Mutations in an antibody Fv against a DUF4926 protein

The target is a DUF4926 domain-containing protein from Pseudomonadota.

Target sequence: MALKFVVCVQKEGLGDFDGDDLTIGRLYEIVEEDAGHGMARVIDDSGEDFLYPTTCFEAVSVSEPTAHRLHEMLALAA

Starting Fv, with heavy chain (HC) and light chain (LC) each numbered sequentially: VH: QVQLVQSGAEVKKPGASVKVSCKAFGYSFKKYLTHWVRQAPGQGLEWVGWINPAYGLTNYAQKFQGRVTMTRDTSISTAYMELSRLRSDDTAVYYCAREYDPKEKSSIWGQGTMVTVSS VL: DIQMTQSPSSVSASVGDRVTIACRASESVESFLNWYQQRPGKAPQLLIYAASNLQSGVPSRFSGSGSGTDFTLTINSLQPEDFATYYCQQDGYLPLTFGGGTKLEIK

Folding the sequences together gives this model.
């Protein structure tokens, strides 16, 4: 199981204004990096996964130990 | 238990608009794209577009740009497709469909809504 | 747009026959290729997803193969309930596009 992460870099082009579930500058875990249609499935601030345009994010490369630590920390924060 | 239920048949005159509804049951409506596909009598399937119900983002086939509007009401798990400036060649059955989910191994289609455009 | 071309447009066959339907994409769609069955007056029903995987509940006499641009649906030992129209559809790239359909008729 490879854990992957992104940082939200913009929220433009999301249609209706979202609530506060995606915050520019925050780190998010990807559930499904290529969900097709230019979308990724991301666990947002609500703790649930939703489809977001990949243009909202930049990939973040972390070591395996750090990835596991982030996964645990983000699950607790949700 | 998972299903999509669409509004009833419509008869319209050229130049009018039609709005078709599609209510989702048994799954998390906001988590999946809802597609719209139409089929003219005796003809094949044609993709109209999709909506991301989480925040209303849409993508329309070029043929329908400027005439179609897809919306949703997440409080009642319902997607809508409105097609304006109707012409006789818009006569078709309009289907909504949830994007295929490989984890559930399922693709869910509504029963279809016949829209007839005649003078 | 990626054009999906099905052949033949119709086929006449008998119960027990083996039938093969072809689908060609104008550009590679990798394995993002689905097959649907549609009976008259009904919504399409998914048979095969990702080129070769059977949807739950689909009889094993159906199989799909191919990748890239050339795909095949095969029905072994045709049954009475298999007389319907079959569509291929790519779902890897926008806009989503369908083949023109293949009507399978009883001989």
């Amino acid at each position: 199981m490879a854990l992957k992460f992104v940082v939200c870099v913009q929220k433009e082009g999301l249609g209706d204004f979202d609530g506060d579930d995606l915050t520019i500058g925050r780190l998010y875990e990807i559930v499904e990096e290529d969900a097709g249609h230019g979308m990724a499935r991301v666990i947002d601030d609500s703790g649930e996964d939703f489809l977001y345009p990949t243009t909202c994010f930049e990939a973040v490369s972390v070591s395996e130990p750090t990835a596991h630590r982030l996964h645990e920390m983000l699950a607790l924060a949700a | 238990q998972v299903q999509l239920v669409q509004s009833g048949a419509e008869v319209k005159k050229p130049g009018a608009s039609v709005k078709v509804s599609c209510k989702a049951f048994g799954y998390s409506f906001k988590k999946y794209l809802t597609h719209w596909v139409r089929q003219a009598p005796g003809q094949g399937l044609e993709w109209v577009g999709w909506i991301n119900p989480a925040y209303g983002l849409t993508n329309y086939a070029q043929k329908f740009q400027g005439r179609v509007t897809m919306t949703r009401d997440t409080s009642i798990s319902t997607a809508y497709m409105e097609l304006s400036r109707l012409r006789s060649d818009d006569t078709a059955v309009y289907y909504c469909a949830r994007e295929y989910d490989p984890k559930e191994k399922s693709s869910i289609w509504g029963q279809g809504t016949m829209v007839t455009v005649s003078s | 747009d990626i054009q999906m071309t099905q052949s033949p447009s119709s086929v006449s066959a008998s119960v027990g026959d083996r039938v093969t339907i072809a689908c060609r994409a104008s550009e590679s769609v990798e394995s993002f290729l689905n097959w649907y069955q549609q009976r008259p007056g009904k919504a399409p029903q998914l048979l095969i997803y990702a080129a070769s995987n059977l949807q739950s509940g689909v009889p094993s006499r159906f199989s799909g193969s191919g990748s890239g641009t050339d795909f095949t649906l095969t029905i072994n030992s045709l049954q009475p309930e298999d007389f319907a129209t079959y569509y291929c559809q790519q779902d890897g790239y926008l806009p989503l596009t369908f083949g023109g359909g293949t009507k399978l008729e009883i001989k």

Every structure and every change in binding described here is computed, not measured.

1. The first step makes two mutations in CDR-L3 of the starting Fv, LC D91T and LC G92K. The aspartate only grazes target H37, and the glycine has no lasting contact with the target. The double mutant is predicted to bind more tightly and becomes the template, the design on which further mutations are made. LC K92 forms a salt bridge with target D34 and a backbone-to-backbone hydrogen bond with target H37, which also gains a hydrogen bond from HC W50. LC T91 lightly touches target G36 and H37. Removing an acid and adding a base probably suits the loop bearing target D34, though the two contributions cannot be separated.

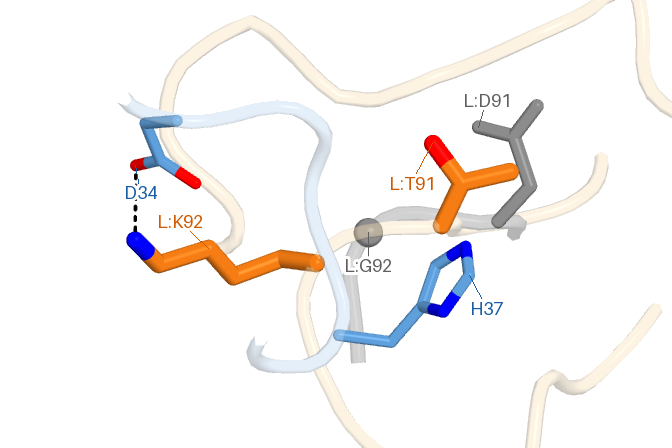
LC D91T and LC G92K with target D34 and H37, showing old side chains in gray, new ones in orange and target residues in blue. Dashes in these pictures mark polar contacts in a single prediction; only those that persist from model to model count as bonds in the text.

2. HC K30F replaces a CDR-H1 lysine that brushes target F50. Computed binding goes down sharply, and the template is unchanged. The mutant cannot be placed on the target with confidence, so there are no reliable contacts to explain the loss. One possibility is that this peripheral position suits a flexible, charged side chain better than a rigid ring.

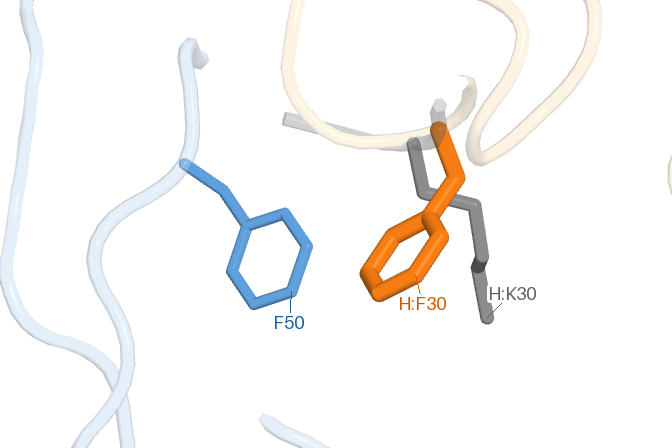
HC K30F with target F50.

3. HC K31R alters the adjacent lysine, which forms salt bridges with target E48 and D49, lies against both and against target F50, and has a backbone hydrogen bond to target R41. The mutation is predicted to be neutral and is not kept. Arginine retains the target R41 bond, D49 bridge and F50 packing, and adds a hydrogen bond to the D49 backbone. However, it loses target E48 and brings its positive charge near target R41, so gains and losses plausibly cancel.

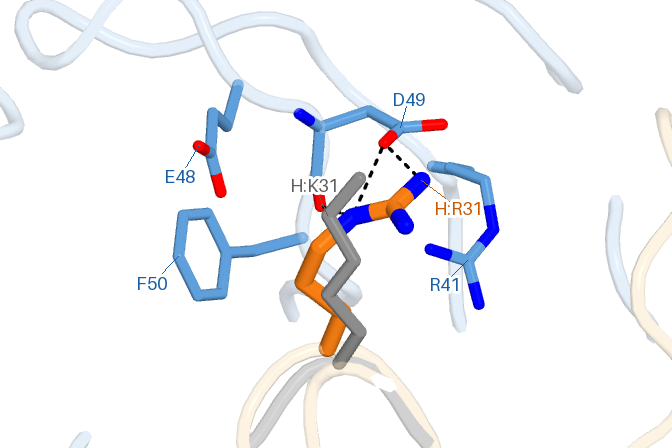
HC K31R with target R41, E48, D49 and F50.

4. This step pairs HC L33V in CDR-H1 with LC Y93L in CDR-L3. HC L33 rests against target L51, while LC Y93 has only a glancing contact with target H37. The pair is computed to be strongly unfavorable and is dropped. No dependable model of the complex emerges. Shortening both side chains may loosen the fit, but the loss cannot be assigned to either mutation.

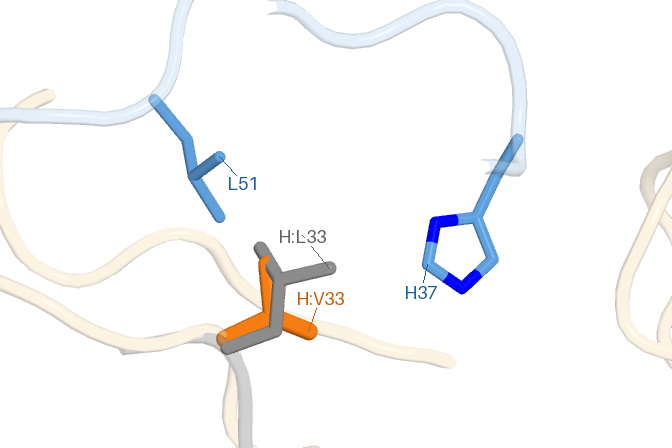
HC L33V with target H37 and L51.

5. LC L96T exchanges a CDR-L3 leucine that packs against target H37 for a smaller, polar residue. Computed binding goes up, and the mutation joins the template. Threonine still lies against target H37, HC L33 and HC H35 now pack there too, and HC K103 gains a salt bridge with target D49. In return, HC W50 loses its hydrogen bond and packing with target H37, and HC K31 its packing with target D49. The smaller side chain may let the target histidine settle differently between the two chains.

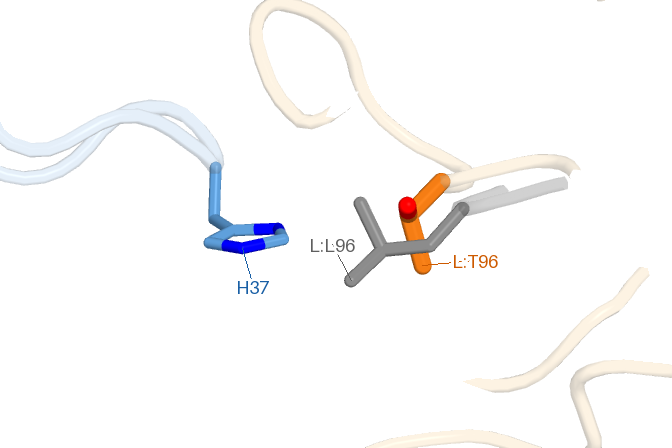
LC L96T with target H37.

6. HC L33I moves the branch point of the CDR-H1 leucine that now touches both target H37 and L51. This variant is predicted to bind more weakly, so leucine stays. Isoleucine keeps target L51 but contacts target M39 in place of H37. Since the two side chains are alike in size and hydrophobicity, shape is the likely cause: branching next to the backbone seems less suited to reaching the histidine.

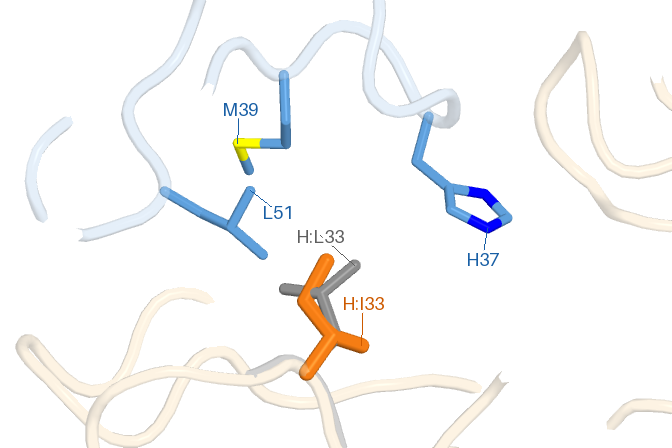
HC L33I with target H37, M39 and L51.

7. In CDR-H3, HC P102S replaces a proline that just reaches target E32. Computed binding stays about level, and the template keeps its proline. Serine makes a hydrogen bond to target E32, while LC K92 loses its backbone bond to target H37. The exchange may be roughly even, especially as a new hydrogen bond must first displace bonds to water.

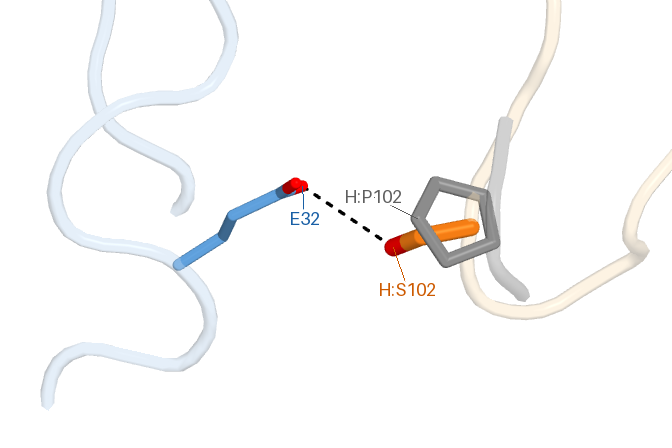
HC P102S with target E32.

8. LC P95E changes a CDR-L3 proline that makes no consistent contact with the target. The mutant is predicted to bind much more tightly and becomes the template. The glutamate itself only skims target H37. Around it, LC Y93 gains a backbone hydrogen bond to that histidine, while LC L94 and LC T96 cease to pack against it. The benefit is therefore probably indirect: removing the proline ring may free the loop to present its backbone to the target. Whether the negative charge matters is untested.

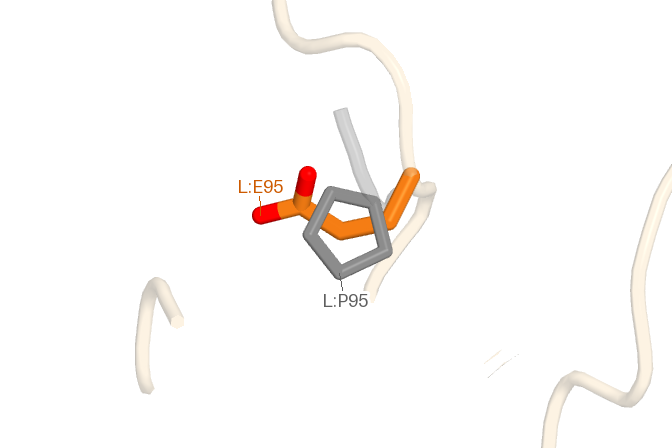
LC P95E, with no target residue near enough to be drawn.

9. LC F32D puts an aspartate in CDR-L1, where the phenylalanine lies against target D34 and G36. It is predicted to be strongly deleterious and is discarded. The ring's packing disappears, and the new carboxylate sits close to that of target D34. Farther away, HC Y32 loses its packing with target R41, as do HC H35 and HC E99 with target H37. Charge repulsion and the missing ring probably combine to unseat this target loop.

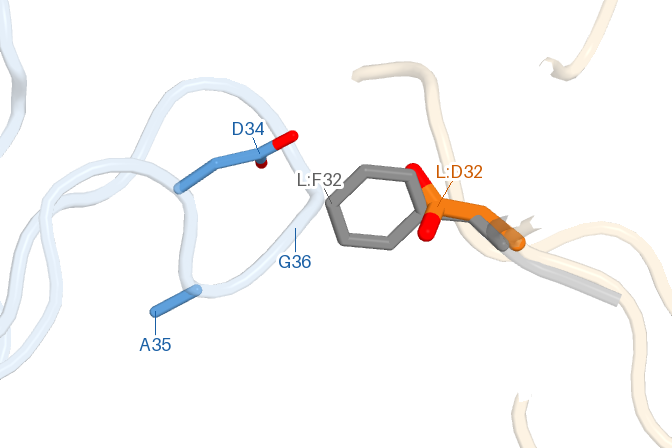
LC F32D with target D34, A35 and G36.

10. HC Y32F removes the hydroxyl from a CDR-H1 tyrosine that leans on target R41. Predicted binding is essentially unchanged, and tyrosine remains in the template. Phenylalanine packs against the same arginine, which suggests that the ring supplies the contact and the hydroxyl adds little.

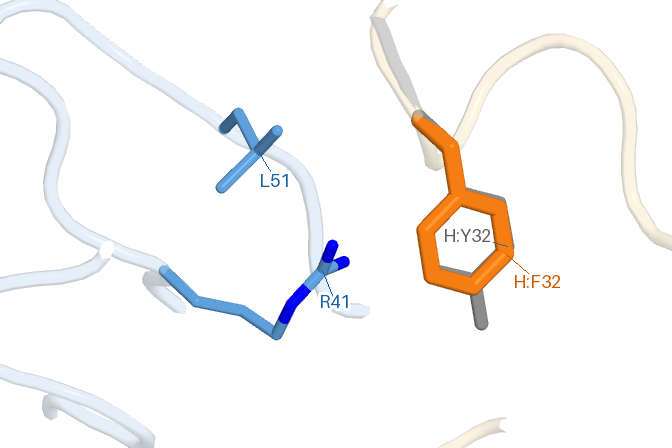
HC Y32F with target R41 and L51.

11. HC K30Y in CDR-H1 is combined with LC E30Q in CDR-L1. The lysine makes slight contact with target F50, and the glutamate sits near the like charge of target D34. Together the mutations are computed to be unfavorable, and neither is carried forward. Tyrosine packs against target F50, and glutamine grazes target D34 without the charge repulsion. Both changes look helpful, so the contacts do not explain the result. The loss with phenylalanine in step 2 casts suspicion on the tyrosine, but this step does not isolate it.

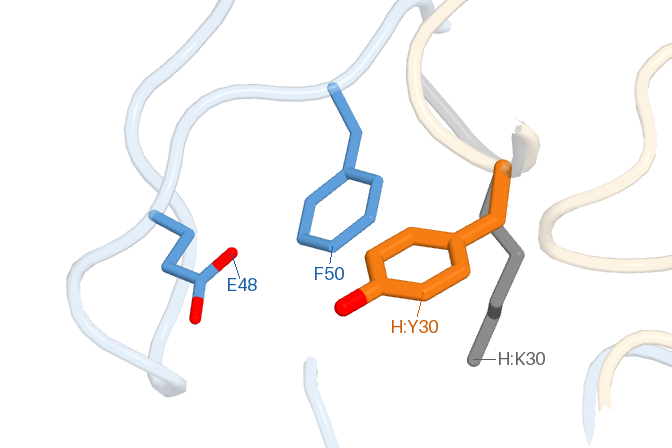
HC K30Y with target E48 and F50.

12. LC L94Q places a polar side chain at a CDR-L3 position that, in the current template, has a backbone hydrogen bond to target H37. The change is predicted to be neutral, and the template stands. Glutamine makes the same bond. A main-chain contact needs no particular side chain, which probably accounts for the tolerance.

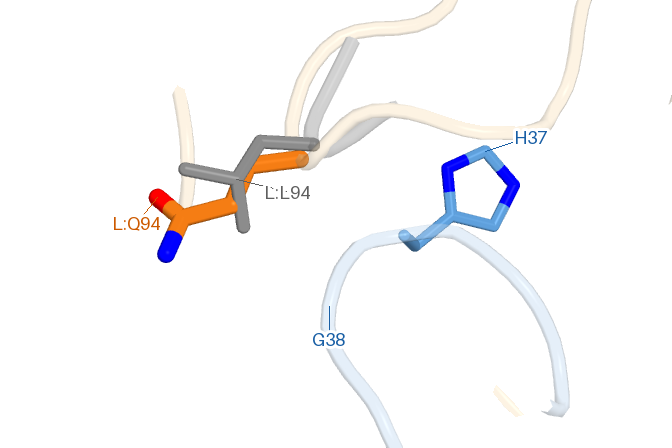
LC L94Q with target H37 and G38.

13. HC K31Y replaces the CDR-H1 lysine that bridges to target E48 and D49, packs against target E48 and F50, and has a backbone bond to target R41. Computed binding goes down steeply, so lysine is retained. Tyrosine keeps the backbone bond, lies against target R41 and D49, and hydrogen bonds to the latter, but both salt bridges are gone. HC A54 gains packing with target F50, whereas HC Y32 loses it with target R41, and HC H35 and HC E99 with target H37. Given that arginine is tolerated, positive charge appears to be what this acidic stretch of target strand requires.

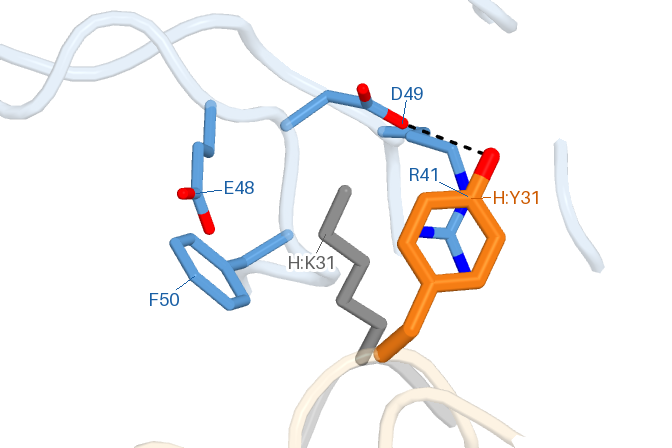
HC K31Y with target R41, E48, D49 and F50.

14. LC T96P substitutes proline for the CDR-L3 threonine, which by now only brushes target H37. The variant is predicted to bind far more weakly and is set aside. Proline actually packs against target H37, so lost contact does not account for the result. Unlike leucine or threonine, it lacks a backbone NH and restricts the main chain, which may strain the loop.

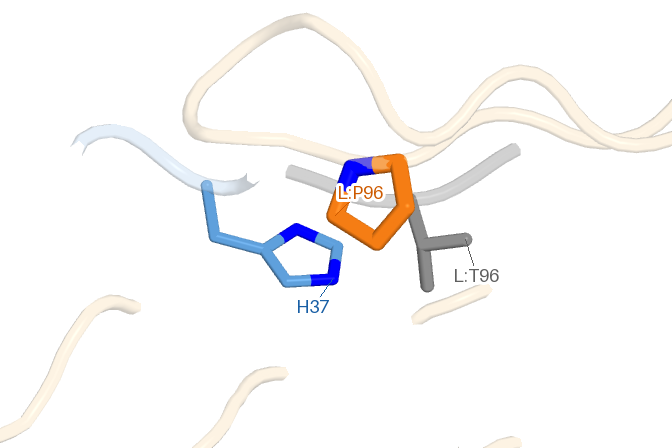
LC T96P with target H37.

15. LC L94I swaps the CDR-L3 leucine for its isomer, at the position whose backbone bonds to target H37. Computed binding hardly moves, and leucine is kept. The hydrogen bond persists with isoleucine, as it does with glutamine, supporting the view that this position acts mainly through its backbone.

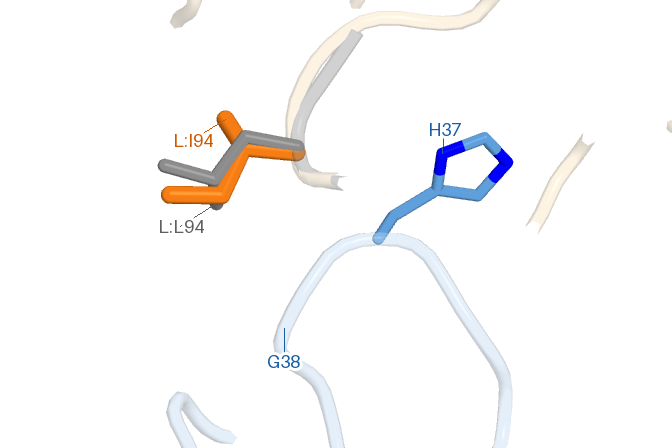
LC L94I with target H37 and G38.

16. HC K30W introduces tryptophan in place of the CDR-H1 lysine that lightly touches target F50. The mutation is predicted to be deleterious and is not adopted. Both the tryptophan and HC A54 now pack against target F50, so the contacts alone do not explain the loss. Every variant with an aromatic residue here fares worse than its template, perhaps because lysine's charge suits the nearby acidic target strand or because a ring disturbs CDR-H1.

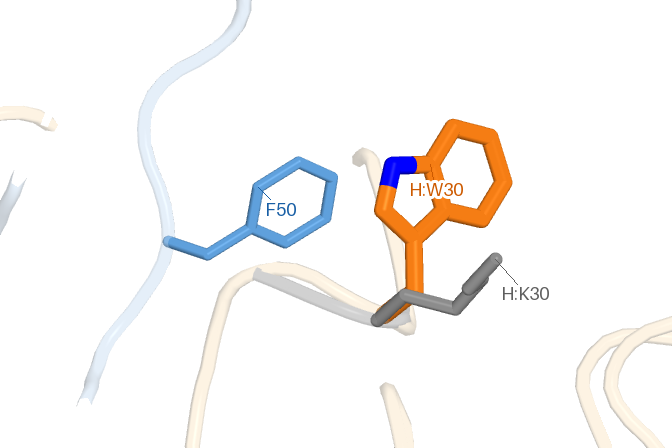
HC K30W with target F50.

The best design overall is the template from step 8, which is predicted to bind much more tightly than the starting Fv and has a confidently modelled interface. It carries LC D91T, G92K, P95E and L96T, all in CDR-L3.

Final sequence: VH: QVQLVQSGAEVKKPGASVKVSCKAFGYSFKKYLTHWVRQAPGQGLEWVGWINPAYGLTNYAQKFQGRVTMTRDTSISTAYMELSRLRSDDTAVYYCAREYDPKEKSSIWGQGTMVTVSS VL: DIQMTQSPSSVSASVGDRVTIACRASESVESFLNWYQQRPGKAPQLLIYAASNLQSGVPSRFSGSGSGTDFTLTINSLQPEDFATYYCQQTKYLETTFGGGTKLEIK

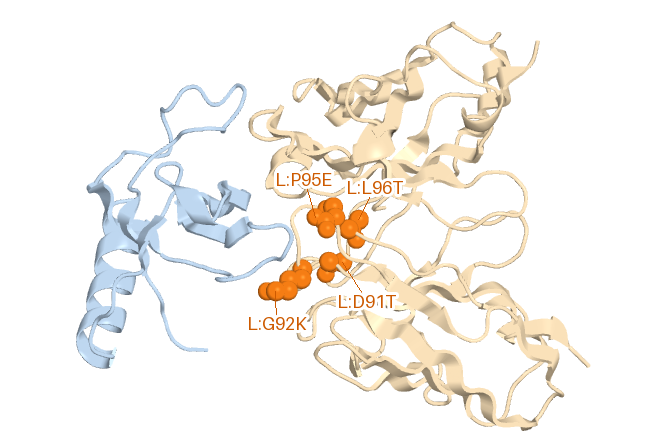
The whole final complex, with the target in pale blue, the Fv in pale orange and the side chains that differ from the start as orange spheres.

The predictions favor a binder that surrounds target H37. In the final model, LC residues 91 to 94 make backbone hydrogen bonds to it, HC L33, H35 and W50 pack around it, and HC E99 adds packing and a hydrogen bond. CDR-L3 does best with LC T91 and K92 together, the lysine pairing with target D34, and with glutamate at LC 95 and threonine at LC 96. LC F32 supplies a ring against target D34 and G36, and HC 33 prefers leucine to its branched isomer.

Along the target's strands, the predictions favor a positive side chain at HC 31, facing target E48 and D49, while either tyrosine or phenylalanine serves at HC 32 against target R41. HC N52 and Y55 bond to the backbone of target L51, and HC R72, D101 and K103 form salt bridges with target D16, R41 and D49 respectively, although no step tests these positions. LC 94 and HC 102 tolerate the substitutions tried. The changes to avoid are proline at LC 95 or 96, an acid at LC 32, a beta-branched residue at HC 33, and aromatic rings in place of the lysines at HC 30 and 31.